# Substitutions in a minibinder against Corynebacterium thiamine-phosphate synthase

The starting design is a 70-residue minibinder that lies across a loop-rich surface of Corynebacterium thiamine-phosphate synthase. Every structure and outcome described here comes from computation rather than measurement.

Target sequence: MSNEEDYAIYLVTDPVLCGARGVVETVRLAVDGGVHTVQLRDKHASFDQQLSQLEQLAVVIDGRAKLVINDRLDVAVEAQRRGIAIDGVHLGQGDKSVLVARDKLGADAVIGLTANTEDHLAAVAALPAGTVDYLGVGVIRPTYTKPDHPPALGIAGFAHLTALASVPTVAIGGVLQEDIAALRSAGAAGVCFVSALCAAEDPEHVARSMAESWKE

Starting design: QPLFDFDDDDFDDEDFNYFFVKYMRPQYEAAGGLMSEEEFRRRAEEFMKEQGLVPAPPFDFSLYYNLVRQ

Co-folded model of the target and the binder:
């Protein structure tokens, strides 16, 4: 880890929410505004579609932000082989092992992992140092609720887990721009946005505003 | 026939966005592109209720309304 702001304003794409503008142009605008990390997330896309998207994203990002892909280690490996400027992968608990990802992508790759419980954090702490670069911790606020499901983690739950984490944490899930100050005070290394950037009328302006909020 | 399963623990917000818009866009189009935001919200709330979901504040119905109109 060489830059403390690598994850500060973190964009996860959603092809539906990007609308008619599309993912690539939305990311270009958001990175123009100061987004630090972009995760390509399109679980309904094929291998070839995701690889093509990564290539286009790498061009418009032009090294100004980190670029990772959700879940698809196979796509990340092929992108690396082709010399596409991908930085790494973000994995969930049900995805391929972070040890396998580190082995295949190399020591310099960025590997993120979603970890939302104390047990998840303990498992990460038991891994060889350098296996995982950051954790995604959430959800901060739900999009909807269901009768029999537990409440969202919230900012307090995030703070609790961040105090236990062995690597930087990024707040994920239902985050609003007004949460940035509280999440940074809770120890967040970054804050992840989906709809606030993907569906923004002006992603560049929104990203700039978020980046300014992070620095306050 | 059920369109999707919101009770599945593997079902996340990306799945929600995909299926919600996939369900609502044909409804908007069937109304000849003349569905008001108020009517869209009513149908969207009814759909979510049928799936056992309650919109959490601040759920942005306008965001989805604008997406289906594109």
């Amino acid at each position: 880890m060489s830059n403390e702001e690598d994850y500060a304003i973190y964009l996860v794409t959603d092809p539906v929410l990007c609308g008619a503008r599309g993912v690539v142009e939305t990311v270009r605008l958001a990175v123009d505004g100061g987004v630090h990390t972009v995760q390509l997330r399109d679980k309904h896309a094929s291998f070839d579609q995701q690889l093509s998207q990564l290539e286009q994203l790498a061009v418009v990002i032009d090294g100004r932000a980190k670029l990772v892909i959700n879940d698809r280690l196979d796509v990340a490996v092929e992108a690396q082989r082709r010399g596409i400027a991908i930085d790494g992968v973000h994995l969930g608990q049900g995805d391929k092992s972070v040890l396998v990802a580190r082995d295949k992508l190399g020591a310099d790759a960025v590997i993120g992992l979603t970890a939302n419980t104390e047990d998840h954090l303990a498992a990460v702490a038991a891994l060889p140092a350098g296996t995982v670069d950051y954790l995604g911790v959430g959800v901060i606020r739900p999009t909807y609720t269901k009768p029999d499901h537990p409440p969202a983690l919230g900012i307090a739950g995030f703070a609790h887990l961040t105090a236990l984490a062995s690597v930087p944490t990024v707040a994920i899930g239902g985050v609003l721009q007004e949460d940035i100050a509280a999440l940074r005070s809770a120890g967040a290394a970054g804050v992840c946005f989906v709809s606030a950037l993907c569906a923004a009328e002006d992603p560049e302006h929104v990203a700039r505003s978020m980046a300014e909020s992070w620095k306050e | 026939q059920p369109l999707f399963d919101f009770d599945d623990d593997d079902f996340d917000d990306e799945d929600f966005n995909y299926f919600f818009v996939k369900y609502m866009r044909p409804q908007y189009e069937a109304a000849g592109g003349l569905m008001s935001e108020e009517e869209f919200r009513r149908r969207a709330e009814e759909f979510m209720k049928e799936q056992g979901l309650v919109p959490a504040p601040p759920f942005d119905f306008s965001l989805y309304y604008n997406l289906v109109r594109q």

Binder Asp12, with Glu14 and Asp15 in helix 1, forms an acidic cluster facing target Arg41 and Lys43. Further along that helix, Asn17 hydrogen-bonds to target Asp14. The binder loop spanning Leu53 to Phe59 follows target residues 142–146, partly through backbone pairing. In helix 3, binder Leu63 and Leu67 cover a hydrophobic patch formed by target Val16, Leu17 and Ala199.

Each variant carries substitutions in the binder and is compared with the running best, initially the starting design.

## 1. p.Asp13Leu and p.Glu14Lys

Together, p.Asp13Leu and p.Glu14Lys in helix 1 are predicted to be tolerated, and the running best is unchanged. Leu13 gives up a hydrogen bond to target Thr143, while Lys14 only grazes target Arg41, the former salt-bridge partner. The pose shifts, and binder Asp12 loses its salt bridge to target Lys43. The contacts do not explain why these losses cost so little.

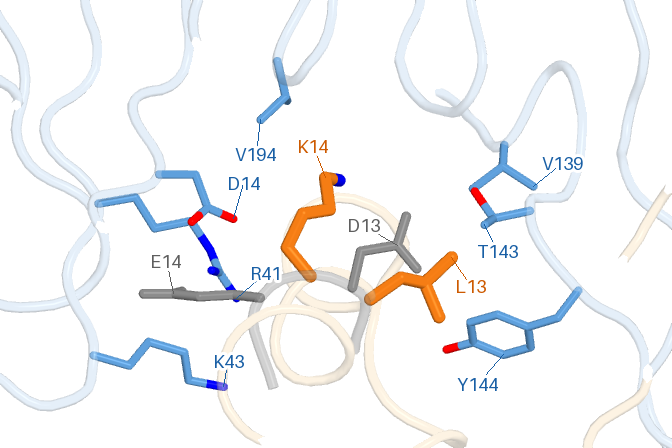
p.Glu14Lys and p.Asp13Leu are shown with old side chains in gray, new ones in orange and target residues, including Arg41, Lys43 and Thr143, in blue. Here and below, any dashes link polar atoms that lie close in one sampled model; the text counts only contacts that most of the models share.

## 2. p.Asn17Met and p.Pro58Gln

The pair p.Asn17Met and p.Pro58Gln is predicted to be severely damaging and is discarded. The variant cannot be placed reliably on the target. Methionine cannot reproduce the hydrogen bond from binder Asn17 to target Asp14, and loop residue Pro58 makes only marginal contact. Position 17 is thus the likelier cause, although neither substitution is tested alone.

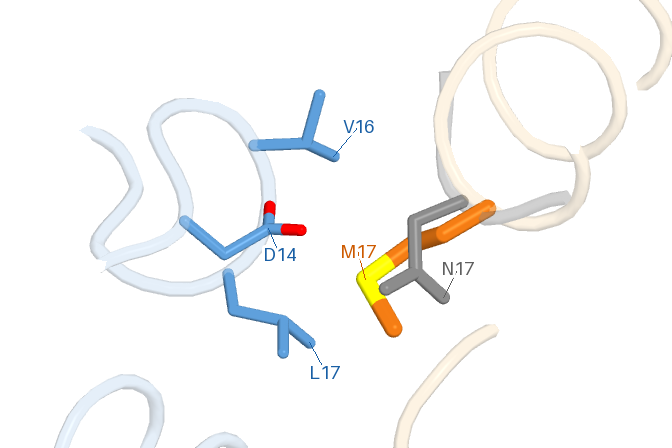
p.Asn17Met is shown with target Asp14, Val16 and Leu17.

## 3. p.Glu14Trp, p.Asp15Tyr and p.Gly52Val

Combining p.Glu14Trp, p.Asp15Tyr and p.Gly52Val is predicted to impair binding greatly, so none is kept. No dependable binding mode emerges. Bulky aromatics replace carboxylates that pair with target Arg41 and Lys43, while valine may restrict the binder loop skirting target Thr145 to Pro147. Their effects cannot be separated.

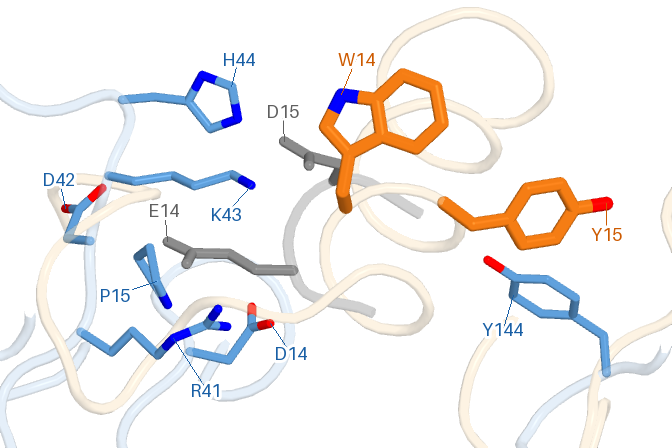
p.Glu14Trp and p.Asp15Tyr are laid onto the earlier design's pose, near target Arg41, Asp42, Lys43 and His44.

## 4. p.Leu63Phe

The helix 3 substitution p.Leu63Phe is predicted to diminish binding and is dropped. The ring retains contact with target Ala199 and reaches Leu17, but binder Asn17 and Gln70 no longer rest against target Asp14 and Ala20, respectively. A rigid aromatic here may disturb the seating of other residues.

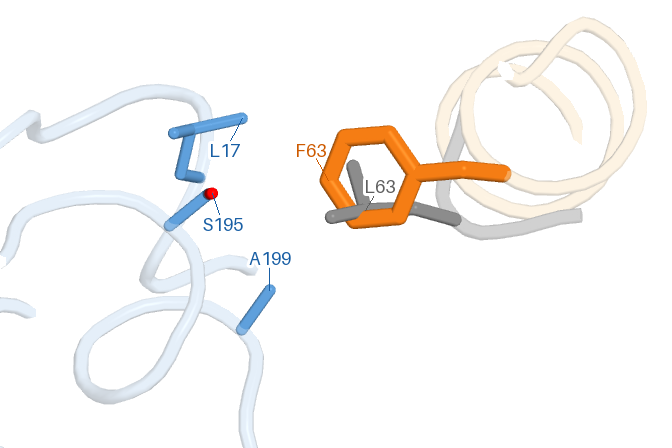
p.Leu63Phe is shown with target Leu17, Ser195 and Ala199.

## 5. p.Glu14Asp and p.Tyr64Phe

With p.Glu14Asp and p.Tyr64Phe, the variant is about level by the score and is not adopted. The shorter acid keeps the salt bridge to target Arg41 and withdraws from the like-charged Asp42, but forfeits a hydrogen bond to the Lys43 backbone. In helix 3, binder Phe64 settles against target Leu17. These gains and losses may cancel.

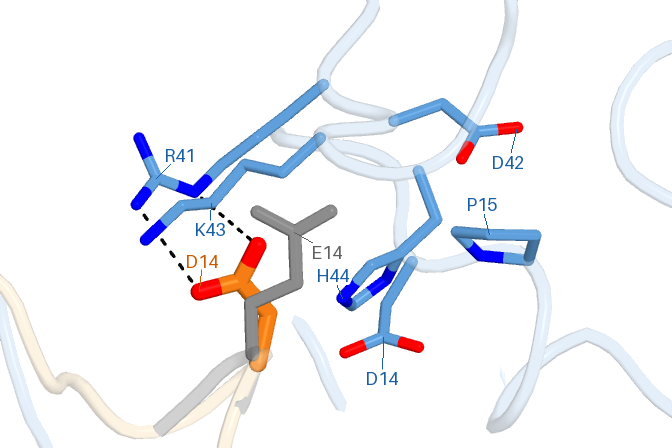
p.Glu14Asp is shown with target Arg41, Asp42 and Lys43.

## 6. p.Leu67Phe

The p.Leu67Phe variant is inferior by the score, leaving the starting design in place. This helix 3 side chain keeps target Leu17 but exchanges Val16 for Ala199. Binder Leu63 loses its own contact with Ala199, and binder Gln70 its packing against target Ala20, suggesting that the ring crowds its neighbors.

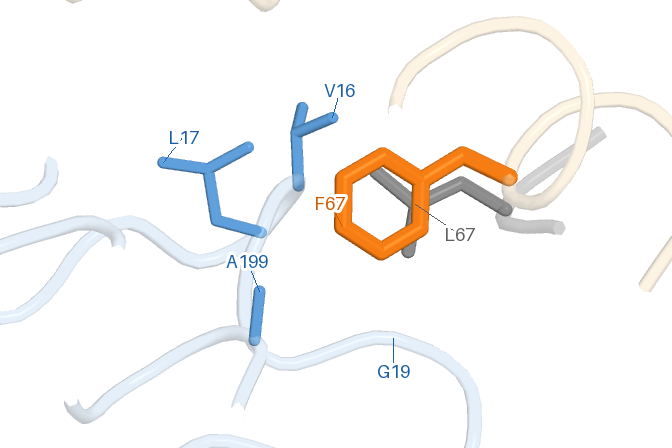
p.Leu67Phe is shown with target Val16, Leu17 and Ala199.

## 7. p.Glu14Gln

On its own, p.Glu14Gln is predicted to improve binding, and the variant becomes the running best. Glutamate forms a salt bridge with target Arg41 but lies close to acidic Asp42. Glutamine surrenders that bridge, keeps the hydrogen bond to the target Lys43 backbone and adds others to the backbones of Thr13 and Arg41. A neutral amide probably fits because it avoids repulsion and can both donate and accept hydrogen bonds, a combination that neither lysine nor aspartate offers.

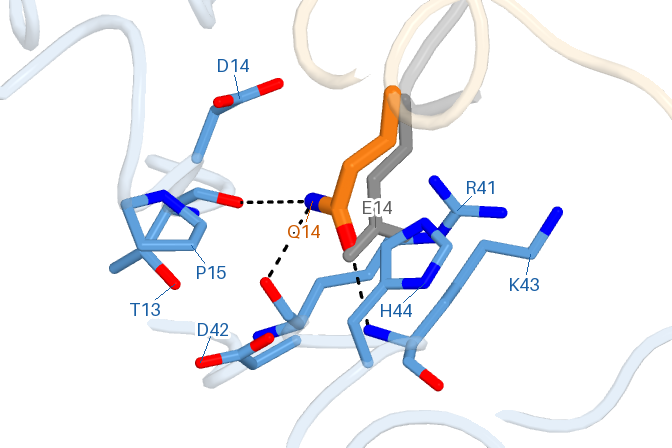
p.Glu14Gln is shown with target Thr13, Arg41, Asp42 and Lys43.

## 8. p.Leu3Ile and p.Leu67Ile

The substitutions p.Leu3Ile and p.Leu67Ile are predicted to be tolerated but are not carried forward. Binder position 3, in a loop, makes no persistent target contact with either side chain. Ile67 preserves contact with target Leu17 and adds Val16, consistent with a site that accepts aliphatic groups of leucine's size.

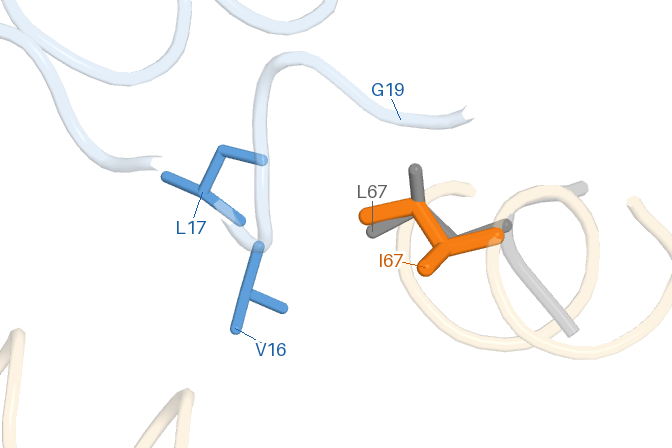
p.Leu67Ile is shown with target Val16, Leu17 and Gly19.

## 9. p.Leu67Tyr

Introducing p.Leu67Tyr is predicted to diminish binding sharply, and the running best stands. Tyrosine leaves target Leu17 for Val16 and Gly19. New contacts elsewhere, including binder Leu63 against target Leu17, do not compensate. As with phenylalanine, the ring may be too large, and its hydroxyl may be an added burden on this nonpolar patch.

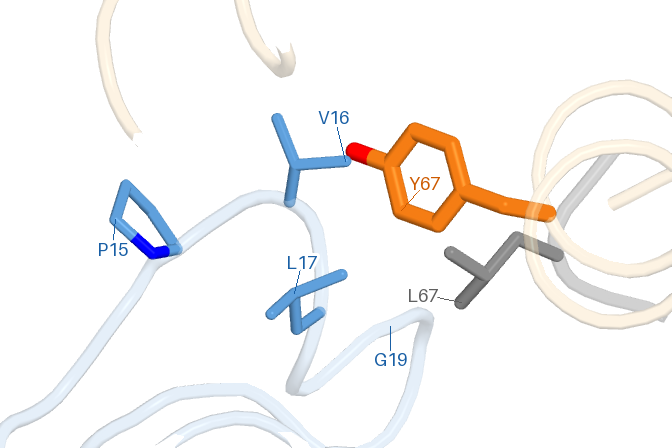
p.Leu67Tyr is shown with target Pro15, Val16, Leu17 and Gly19.

## 10. p.Asp10Tyr, p.Asp13Ile and p.Gln70Asn

Jointly, p.Asp10Tyr, p.Asp13Ile and p.Gln70Asn are predicted to be damaging and are set aside. Binder loop position 10 trades a backbone hydrogen bond with target Lys43 for contact with Val139. Ile13 touches target Thr143 without the former hydrogen bond. At the binder's C terminus, Asn70 loses hold of target Ala20, perhaps because it is shorter than glutamine. Any of these losses could contribute.

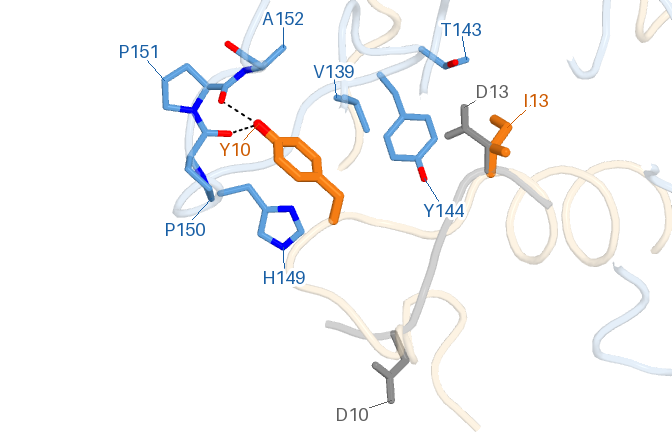
p.Asp10Tyr and p.Asp13Ile are shown near target Val139, Thr143 and Tyr144, with the old binder laid onto the new pose.

## 11. p.Tyr18Trp, p.Phe59Tyr and p.Leu67Val

The variant bearing p.Tyr18Trp, p.Phe59Tyr and p.Leu67Val is far inferior by the score and is not retained. In helix 1, Trp18 keeps target Val16 but loses His44, while loop residue Tyr59 stays against target Thr143. Val67 retains target Leu17 and adds Ala199. Binder Asn17 and Gln70 lose packing against target Val16 and Ala20, respectively, suggesting a wider rearrangement that cannot be assigned to one substitution.

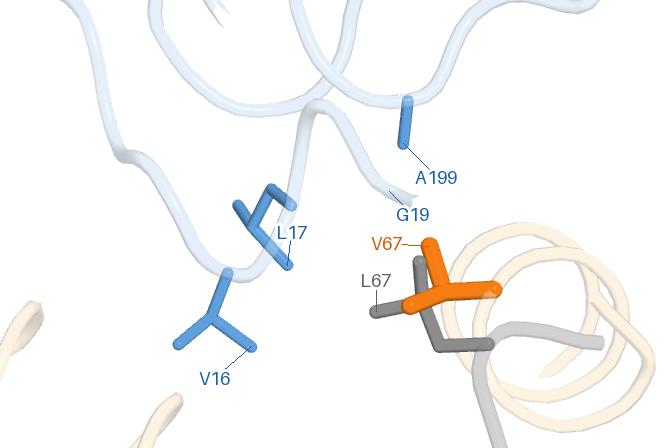
p.Leu67Val is shown with target Val16, Leu17 and Ala199.

## 12. p.Asp13Thr, p.Phe16Leu and p.Val21Glu

In helix 1, p.Asp13Thr, p.Phe16Leu and p.Val21Glu are together predicted to impair binding and are discarded. Thr13 lacks the hydrogen bond to target Thr143. Leu16 still meets target Tyr144 but offers no aromatic surface, and Glu21 places a charge against hydrophobic target Val16. Each is a plausible cost.

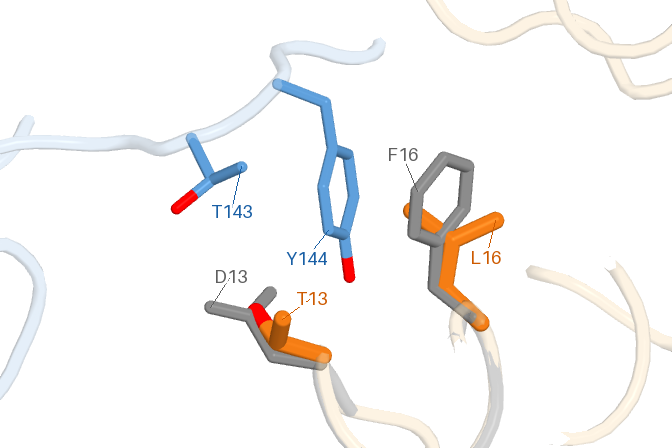
p.Asp13Thr and p.Phe16Leu are shown with target Thr143 and Tyr144.

## 13. p.Pro26Glu, p.Val54Thr and p.Leu67Ile

The combination of p.Pro26Glu, p.Val54Thr and p.Leu67Ile is predicted to be advantageous, and all three join Gln14 in the running best. The contacts do not explain the gain: position 26 stays off the interface, loop residue Thr54 retains backbone pairing with target Thr145, and Ile67 remains against target Leu17. Removing a proline may stabilize helix 1, but no variant isolates that effect.

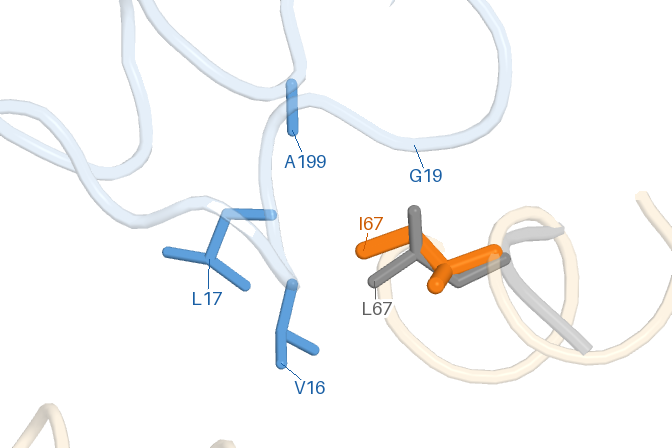
p.Leu67Ile is shown with target Val16, Leu17, Gly19 and Ala199.

## 14. p.Ala31Thr

The substitution p.Ala31Thr is predicted to be tolerated, and the running best keeps alanine. Neither side chain at this helix 1 position engages the target consistently, which probably accounts for the indifference.

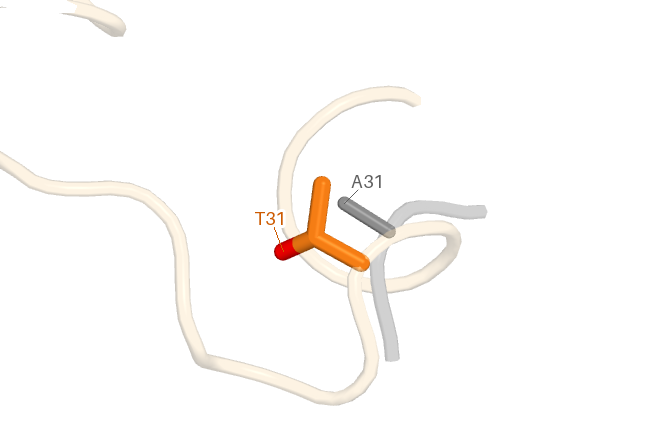
p.Ala31Thr is shown with no target residue near enough to draw.

## 15. p.Pro58Gly and p.Leu63Met

Pairing p.Pro58Gly with p.Leu63Met is predicted to boost binding, and both are adopted. Gly58 sheds the proline's faint contacts with target Arg141 and Leu176. Met63 keeps target Ala199 and extends to Ser195. Elsewhere, binder Asp13 gains a hydrogen bond to target Tyr144, which binder Ala56 ceases to touch. Flexible methionine may adapt where phenylalanine cannot, and glycine may let the loop resettle, but their shares are unknown.

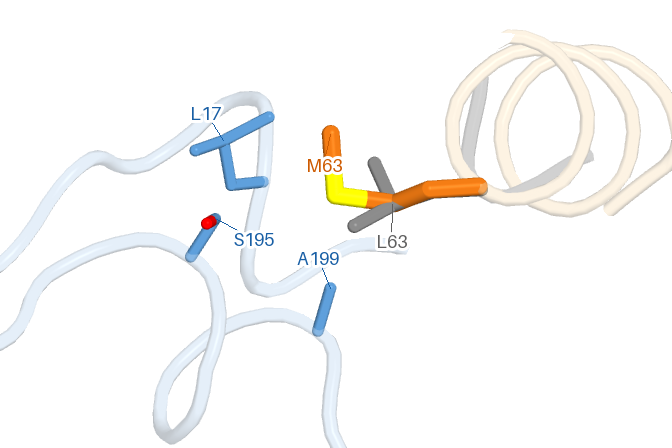
p.Leu63Met is shown with target Leu17, Ser195 and Ala199.

## The final design and what the target favors

Variant 15 is the overall best, carrying p.Glu14Gln, p.Pro26Glu, p.Val54Thr, p.Pro58Gly, p.Leu63Met and p.Leu67Ile. It is far superior to the starting design by the score, and its interface is predicted with confidence.

Final design: QPLFDFDDDDFDDQDFNYFFVKYMREQYEAAGGLMSEEEFRRRAEEFMKEQGLTPAPGFDFSMYYNIVRQ

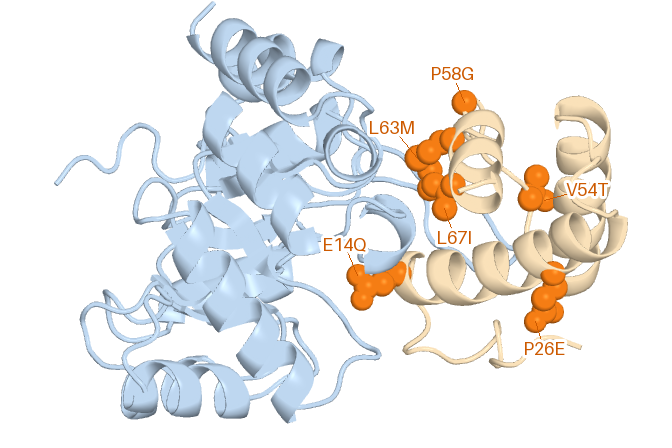
The whole final complex shows the target in pale blue, the binder in pale orange and side chains that differ from the start as orange spheres.

Around target Arg41 to His44, the predictions favor acids at binder positions 12 and 15 and a neutral glutamine at 14, the only substitution to give a gain by itself. The favored helix 1 also has Asp13 and Phe16 against target Tyr144, Asn17 bonded to target Asp14, Tyr18 against target His44 and Val21 against target Val16, although these positions vary only in combinations.

Along target residues 142–146, binder positions 54 and 56 pair through the backbone, flanked by hydrophobic Leu53 and Phe59. On the patch around target Leu17 and Ala199, the predictions favor nonaromatic hydrophobic side chains, with methionine or leucine at binder position 63 and isoleucine or leucine at 67, while Gln70 reaches target Ala20.

The predictions most clearly disfavor aromatic rings at 63 and 67, especially Tyr67. With less certainty, they argue against bulky aromatics at 14 and 15, loss of the amide at 17 and a negative charge at 21.